Q: The target is a Staphylococcus sensor histidine kinase NatK-like C-terminal domain-containing protein: MVPLKDSIQTNSFKINGIERLKIRELKGLLTTKIIQAQENKIRVSVEVPDEIDHISINMIDLSRMVGIILDNAIEASLEIEDPLIQIGFMKEENSVVIIIMNKCAKDIPKVHELFQESFSTKGNNRGLGLSTLKEISESKDNVLLDTVIENHYFIQKLEIINTNRKE

The starting binder is a nanobody: EVQLVESGGGLVQPGGSLRLSCAASGRTLNVQEMGWFRQAPGKGRELVASISWRDGSTYYPDSVEGRFTISRDNAKRMVYLQMNSLRAEDTAVYYCAALAIWTPRDRTLYWGQGTQVTVSS

Computed backbone of the complex, before any changes:
Amino acid sequence: MVPLKDSIQTNSFKINGIERLKIRELKGLLTTKIIQAQENKIRVSVEVPDEIDHISINMIDLSRMVGIILDNAIEASLEIEDPLIQIGFMKEENSVVIIIMNKCAKDIPKVHELFQESFSTKGNNRGLGLSTLKEISESKDNVLLDTVIENHYFIQKLEIINTNRKE
Amino acid sequence: EVQLVESGGGLVQPGGSLRLSCAASGRTLNVQEMGWFRQAPGKGRELVASISWRDGSTYYPDSVEGRFTISRDNAKRMVYLQMNSLRAEDTAVYYCAALAIWTPRDRTLYWGQGTQVTVSS
Repeated sequence: MVPLKDSIQTNSFKINGIERLKIRELKGLLTTKIIQAQENKIRVSVEVPDEIDHISINMIDLSRMVGIILDNAIEASLEIEDPLIQIGFMKEENSVVIIIMNKCAKDIPKVHELFQESFSTKGNNRGLGLSTLKEISESKDNVLLDTVIENHYFIQKLEIINTNRKE
Repeated sequence: EVQLVESGGGLVQPGGSLRLSCAASGRTLNVQEMGWFRQAPGKGRELVASISWRDGSTYYPDSVEGRFTISRDNAKRMVYLQMNSLRAEDTAVYYCAALAIWTPRDRTLYWGQGTQVTVSS
């Protein structure tokens, strides 16, 4: 049986430095989602410029957040021509920044149309979600999630600020 | 959580002008759009202006007929509504609103408490 690393198709658009991600669980999740994207003819670009061996968040929560973001990027990419997902892991002085962006459909809903879909209570009122990015990110003081929709790209920037070990 | 605080409402004569302000605070990183809604007695809330937080593009329904102008100051986290040529039918509670997008399907709409605008002789 070929090793998991060898099972990643080398015909991906660009995969630079995925080996520098030294967190097994996260690397495994990323590999699984890349294969899923490739099976759906989605081009994937990965950048990991610096070695990353620790991120200050428990792995269950991080995997849920990253998994949700990647699943949404893949789902959105099924609707467009020539889709691309770009993934970056950036080591900063006091944080790790994970950036995931995908091309959006050309006819992105107008913002006033989104206002018309109002369910009109404060906060998240879906009532059905098992977990959401909002809930997880707001439960942790060292997690910042920034969502940008710009120039036909959907961009999610997840910043995990370094913390000291707790007792 | 996002908190929105409106100010600038009041009593104004027909043909007059009024400027509303909305201050946003809290975790505003995911806010994509802000806007103003109004609710006249016995009616539902209706959008009167919105502005993109990122690029400043605006939207106005036909009902305001070019009389209202929305603007923003991202550094101060402020949104303004300039209302000119006011008419009795503009009398309403005006609400600031902010739309946060977490995923394509997971959205949160935040509301301010509202500010009364009364256009009367």

Where do they meet?

A: On target helices carrying N72, V111, F115 and K134, and strands around T147 and Q156. Numbering is sequential along each chain. All structures and outcomes here come from prediction, not measurement. Each trial is compared with the parent, the best design so far.

Q: What does L29G do in the binder's CDR1?

A: Predicted affinity increases, and this becomes the parent. Leucine rested against target D146, whereas glycine makes a backbone-to-backbone hydrogen bond with target T147. Its flexibility may let the loop approach the strand, outweighing a lost salt bridge from binder R54 to D146.

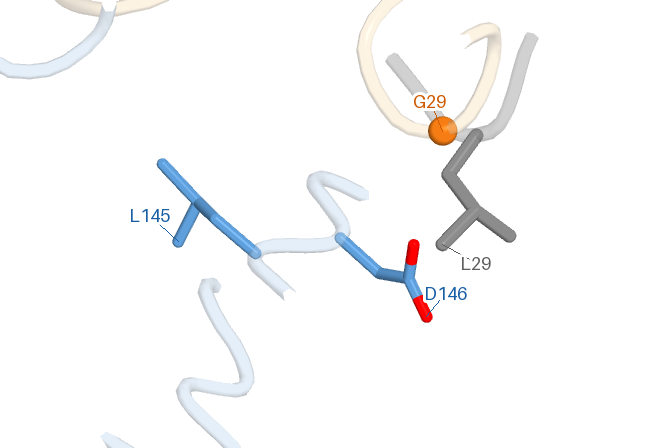
L29G near target L145 and D146, with the old side chain gray, the new one orange and target residues blue. Here and below, any dashes link polar atoms that lie close in one sampled model; some don't hold up in repeat predictions, and the text doesn't count them.

Q: And Y110F, in CDR3?

A: It is a far poorer predicted binder, with no reliable placement on the target. Tyrosine only grazed target K134 and E138, so the contacts don't explain why its hydroxyl matters.

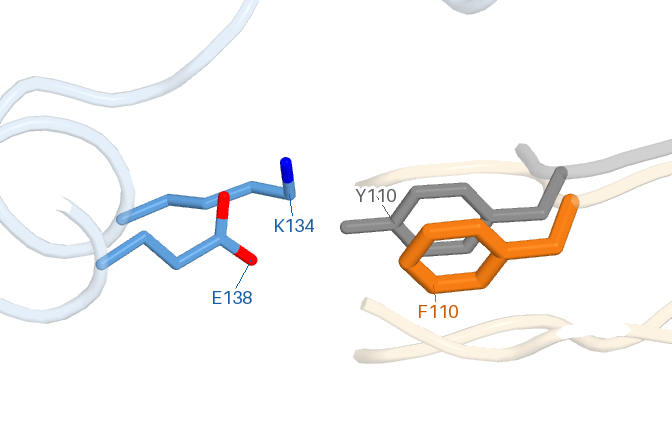
Y110F beside target K134 and E138.

Q: What about A97I/W102Y, both in CDR3?

A: The modelled interaction gets stronger, and both replacements are kept. The binder shifts, and position 97 trades target F115 for V111, a suitable partner for isoleucine. Y102 retains contact with target K134 and a backbone hydrogen bond to Q156, but leaves E138 and L145. Neither replacement can be credited alone.

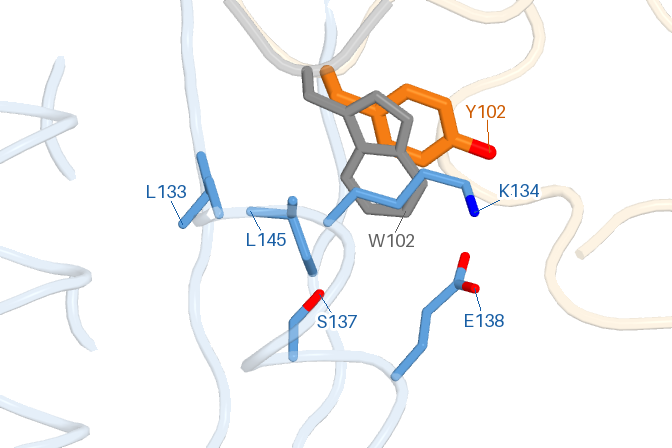
W102Y with target K134, E138 and L145.

Q: Suppose that position changes again, with Y102F?

A: This is expected to reduce affinity, so tyrosine stays. The contacts with target K134 and Q156 survive, while binder E1 nears the like-charged target E138. The hydroxyl may suit these polar surroundings, though no lost bond establishes that.

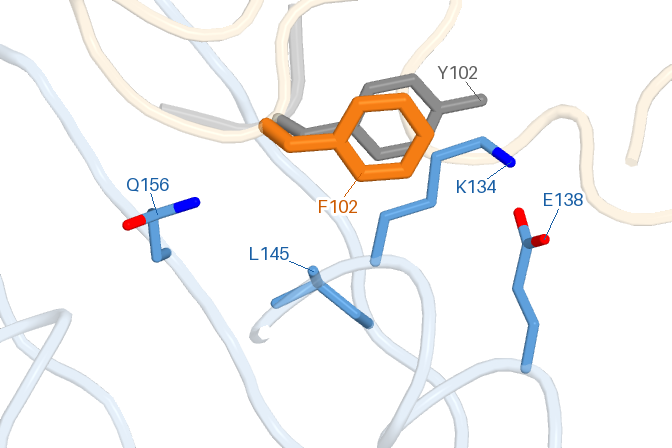
Y102F among target K134, E138 and Q156.

Q: How does G29L/L99M fare, spanning CDR1 and CDR3?

A: Predicted affinity decreases sharply. Position 29 gives up its backbone bond to target T147, and methionine reaches only target V111, where leucine also touched L114. The first trial makes the restored L29 a suspect, but either replacement could contribute.

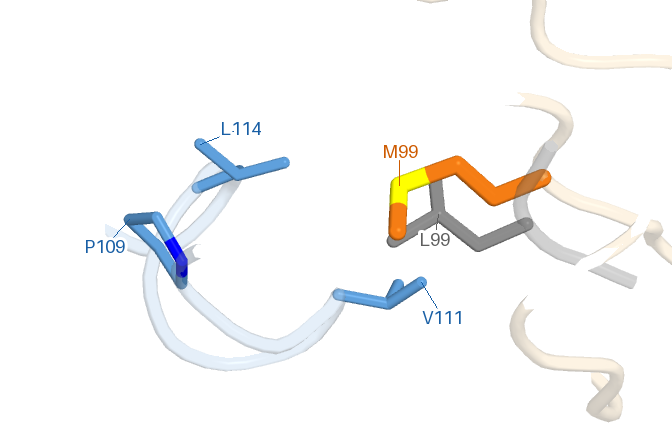
L99M near target V111 and L114.

Q: What happens with N30F in CDR1?

A: It is predicted to diminish binding greatly, leaving no dependable model of the complex. Asparagine hydrogen-bonded to the target backbone at L145 and T147, and to the T147 side chain. A bulky ring cannot supply those bonds.

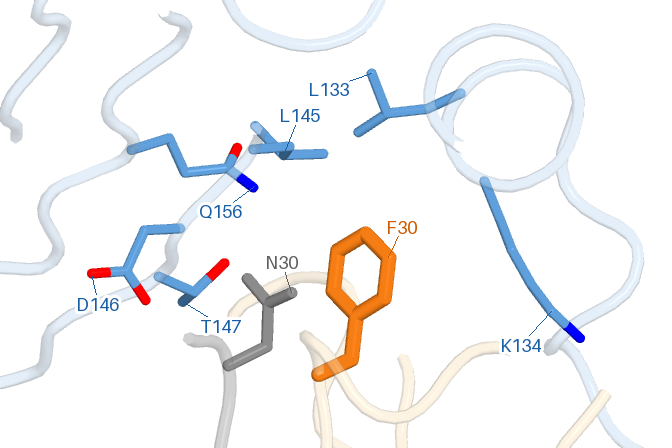
N30F by target L145, D146 and T147.

Q: And Y59Q/Y102E, in CDR2 and CDR3?

A: The modelled interaction gets much weaker, and the binder's position becomes uncertain. Y59 lay against target H112, and Y102 against target K134. Losing either ring could matter, and glutamate might be repelled by target E138.

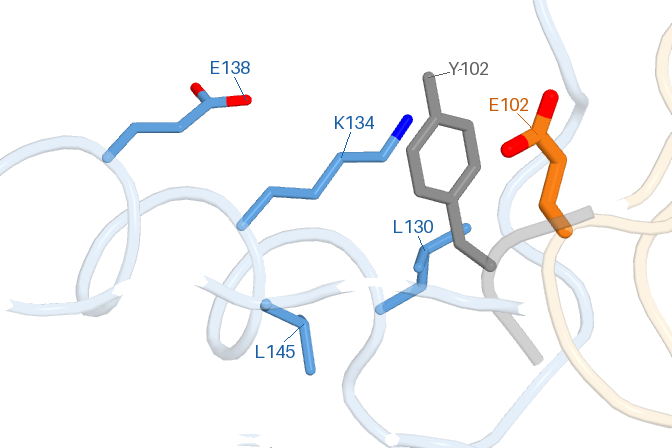
Y102E near target K134 and E138.

Q: What does R107L do in CDR3?

A: Predicted affinity is about the same, so the parent stands. Arginine touched target P109, and leucine meets target L114 instead, apparently an even exchange of nonpolar contacts.

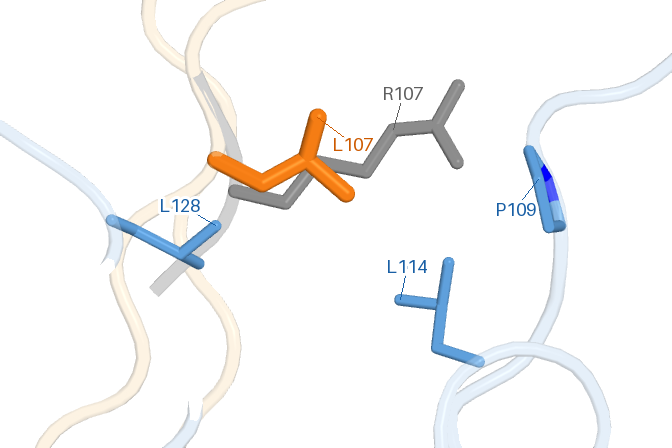
R107L with target P109 and L114.

Q: And T103L, in the same loop?

A: The modelled interaction hardly changes, and threonine is retained. Leucine keeps target N72 and L133 and also reaches I68. There seems to be room for a larger side chain, but no reward.

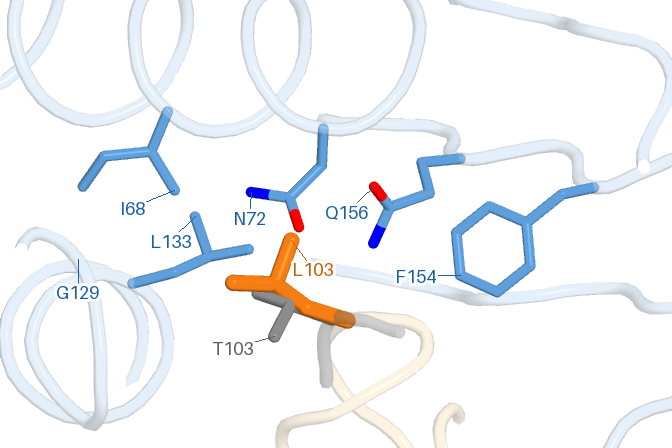
T103L among target I68, N72 and L133.

Q: How about R27Q in CDR1?

A: That is a poorer predicted binder. Glutamine still touches target E138 but loses arginine's hydrogen bonds to the backbone of S137, K140 and V143. Arginine's long reach and multiple donors probably suit the carbonyls at this helix end.

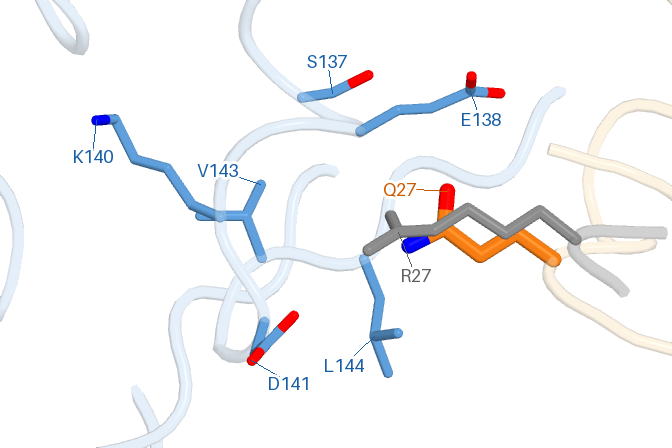
R27Q near target S137, E138, K140 and V143.

Q: What comes of L99R in CDR3?

A: A large decrease in predicted affinity. Arginine keeps target V111 and L114 and adds a hydrogen bond to the P109 backbone. Placing a charge against that hydrophobic patch probably costs more than the bond returns.

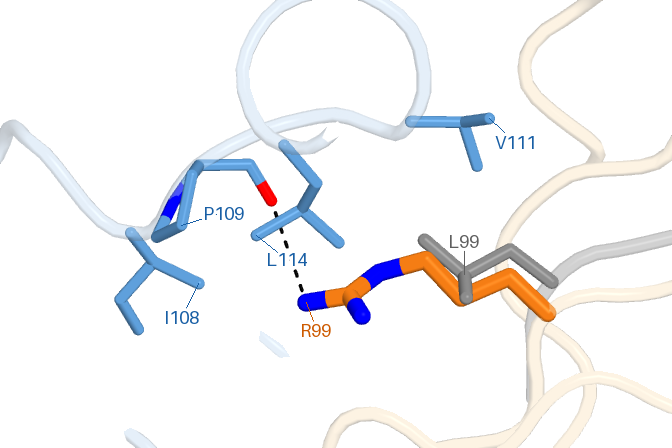
L99R beside target P109, V111 and L114.

Q: What about N30S/D106Y, in CDR1 and CDR3?

A: The pair is expected to reduce affinity greatly. Serine keeps a hydrogen bond to target T147 but loses those to the strand's backbone. Tyrosine gives up aspartate's bond to target S131 and lies against K122 and L130. Either loss could be responsible.

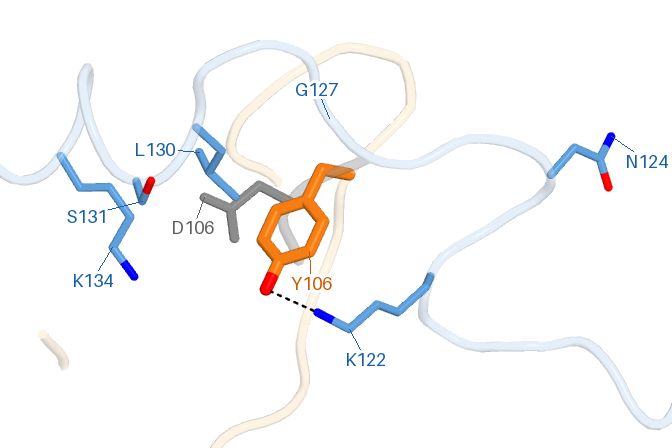
D106Y with target K122, L130 and S131.

Q: And S52D in CDR2?

A: It is predicted to boost binding and joins the parent. Serine only brushed target K110, whereas aspartate forms a salt bridge with it, as binder D55 now does too. Binder R54 also gains a hydrogen bond to the backbone of target I108. Complementary charge is the likely reason.

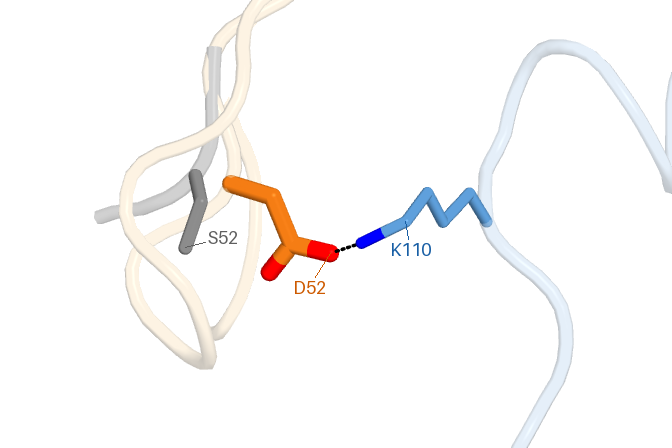
S52D next to target K110.

Q: What does E33A do in CDR1?

A: The modelled interaction gets weaker. Glutamate touched target K110 and hydrogen-bonded to the V111 backbone. Alanine makes only nonpolar contacts with V111 and F115, the binder shifts, and its D52 loses the salt bridge. E33 may hold this region in register.

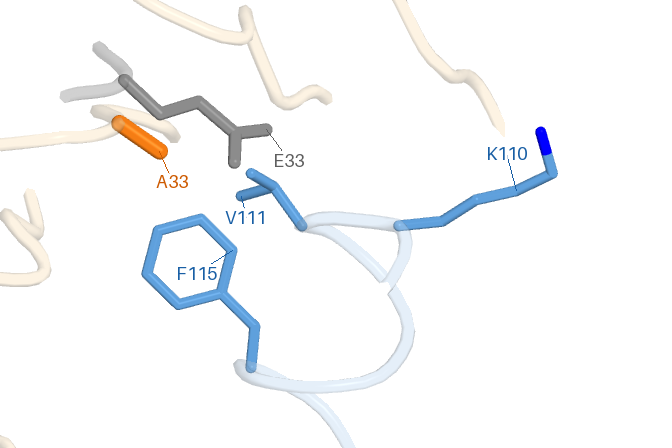
E33A among target K110, V111 and F115.

Q: How does L109S fare in CDR3?

A: Predicted affinity falls steeply. Leucine sat against target F119, while serine merely skims target G127. A small polar side chain probably cannot cover this aromatic surface.

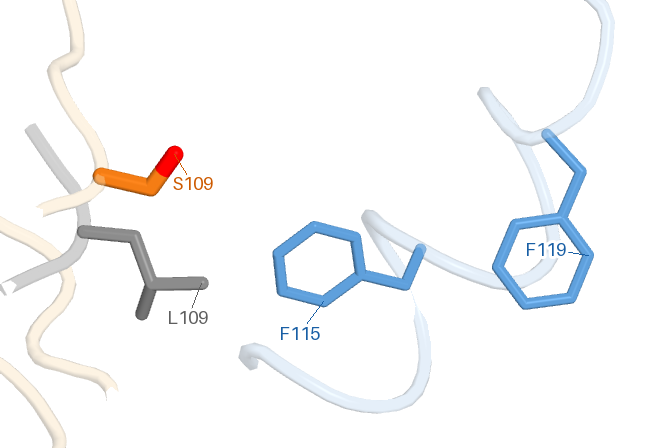
L109S near target F115 and F119.

Q: And R54S in CDR2?

A: This is predicted to diminish binding. Arginine hydrogen-bonded to the backbone of target I108 and lay along I149. Serine seems too short for either job, and binder S57 also loses its bond to target K110.

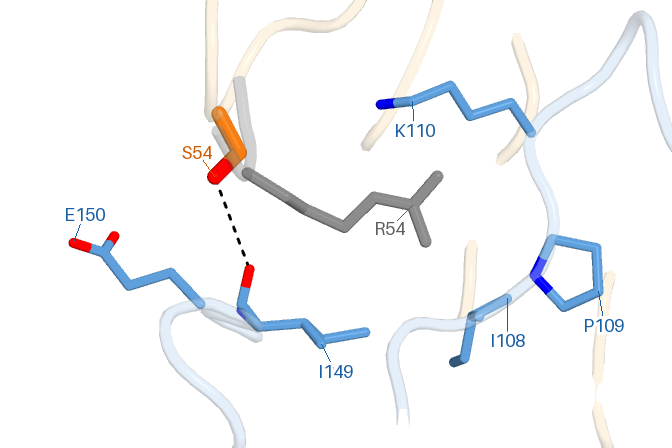
R54S by target I108, K110 and I149.

Q: What about I51G, also in CDR2?

A: It is expected to enhance affinity and is kept. Neither residue touches the target consistently, so any effect is presumably indirect. Binder R107 gains hydrogen bonds to the backbone of target R126 and G127, but the contacts don't explain how the replacement causes this.

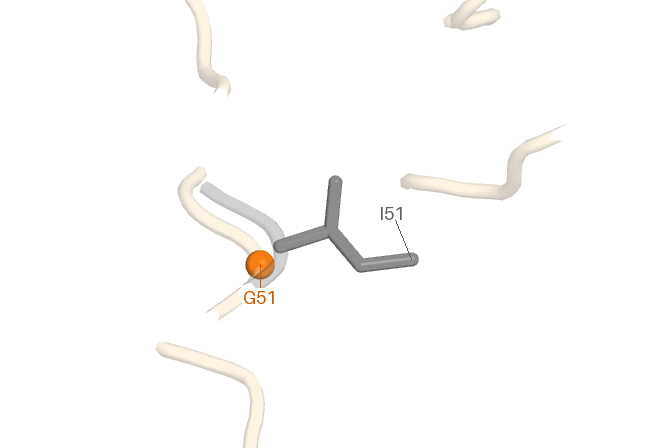
I51G, with no target residue close enough to draw.

Q: Which design comes out best?

A: The one carrying L29G/I51G/S52D/A97I/W102Y, a far better predicted binder than the start, with a confidently modelled interface: EVQLVESGGGLVQPGGSLRLSCAASGRTGNVQEMGWFRQAPGKGRELVASGDWRDGSTYYPDSVEGRFTISRDNAKRMVYLQMNSLRAEDTAVYYCIALAIYTPRDRTLYWGQGTQVTVSS

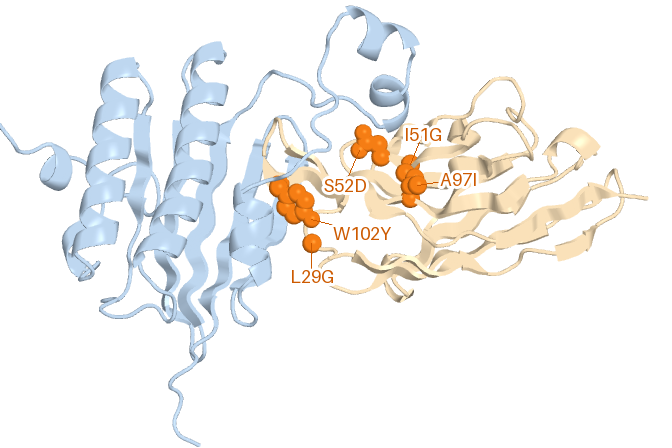
The final complex, with the target pale blue, the binder pale orange and side chains that differ from the start as orange spheres.

Q: What does this target want from a binder?

A: The predictions favor hydrogen bonds to its exposed backbone from S137 to T147, supplied by binder R27, G29 and N30. Around target K110 they favor acidic residues at binder 33 and 52, with R54 reaching the nearby backbone. The hydrophobic patch of target V111, L114 and F115 suits binder I97, L99 and L109. Near target K134 and E138, tyrosine is preferred to phenylalanine at both 102 and 110. Glycine is favored at 51 for unclear reasons, while 103 and 107 tolerate leucine without gain.

They argue against bulk at binder 29 or 30, charge at 99, and shortening the side chains at 27, 33, 54 or 109.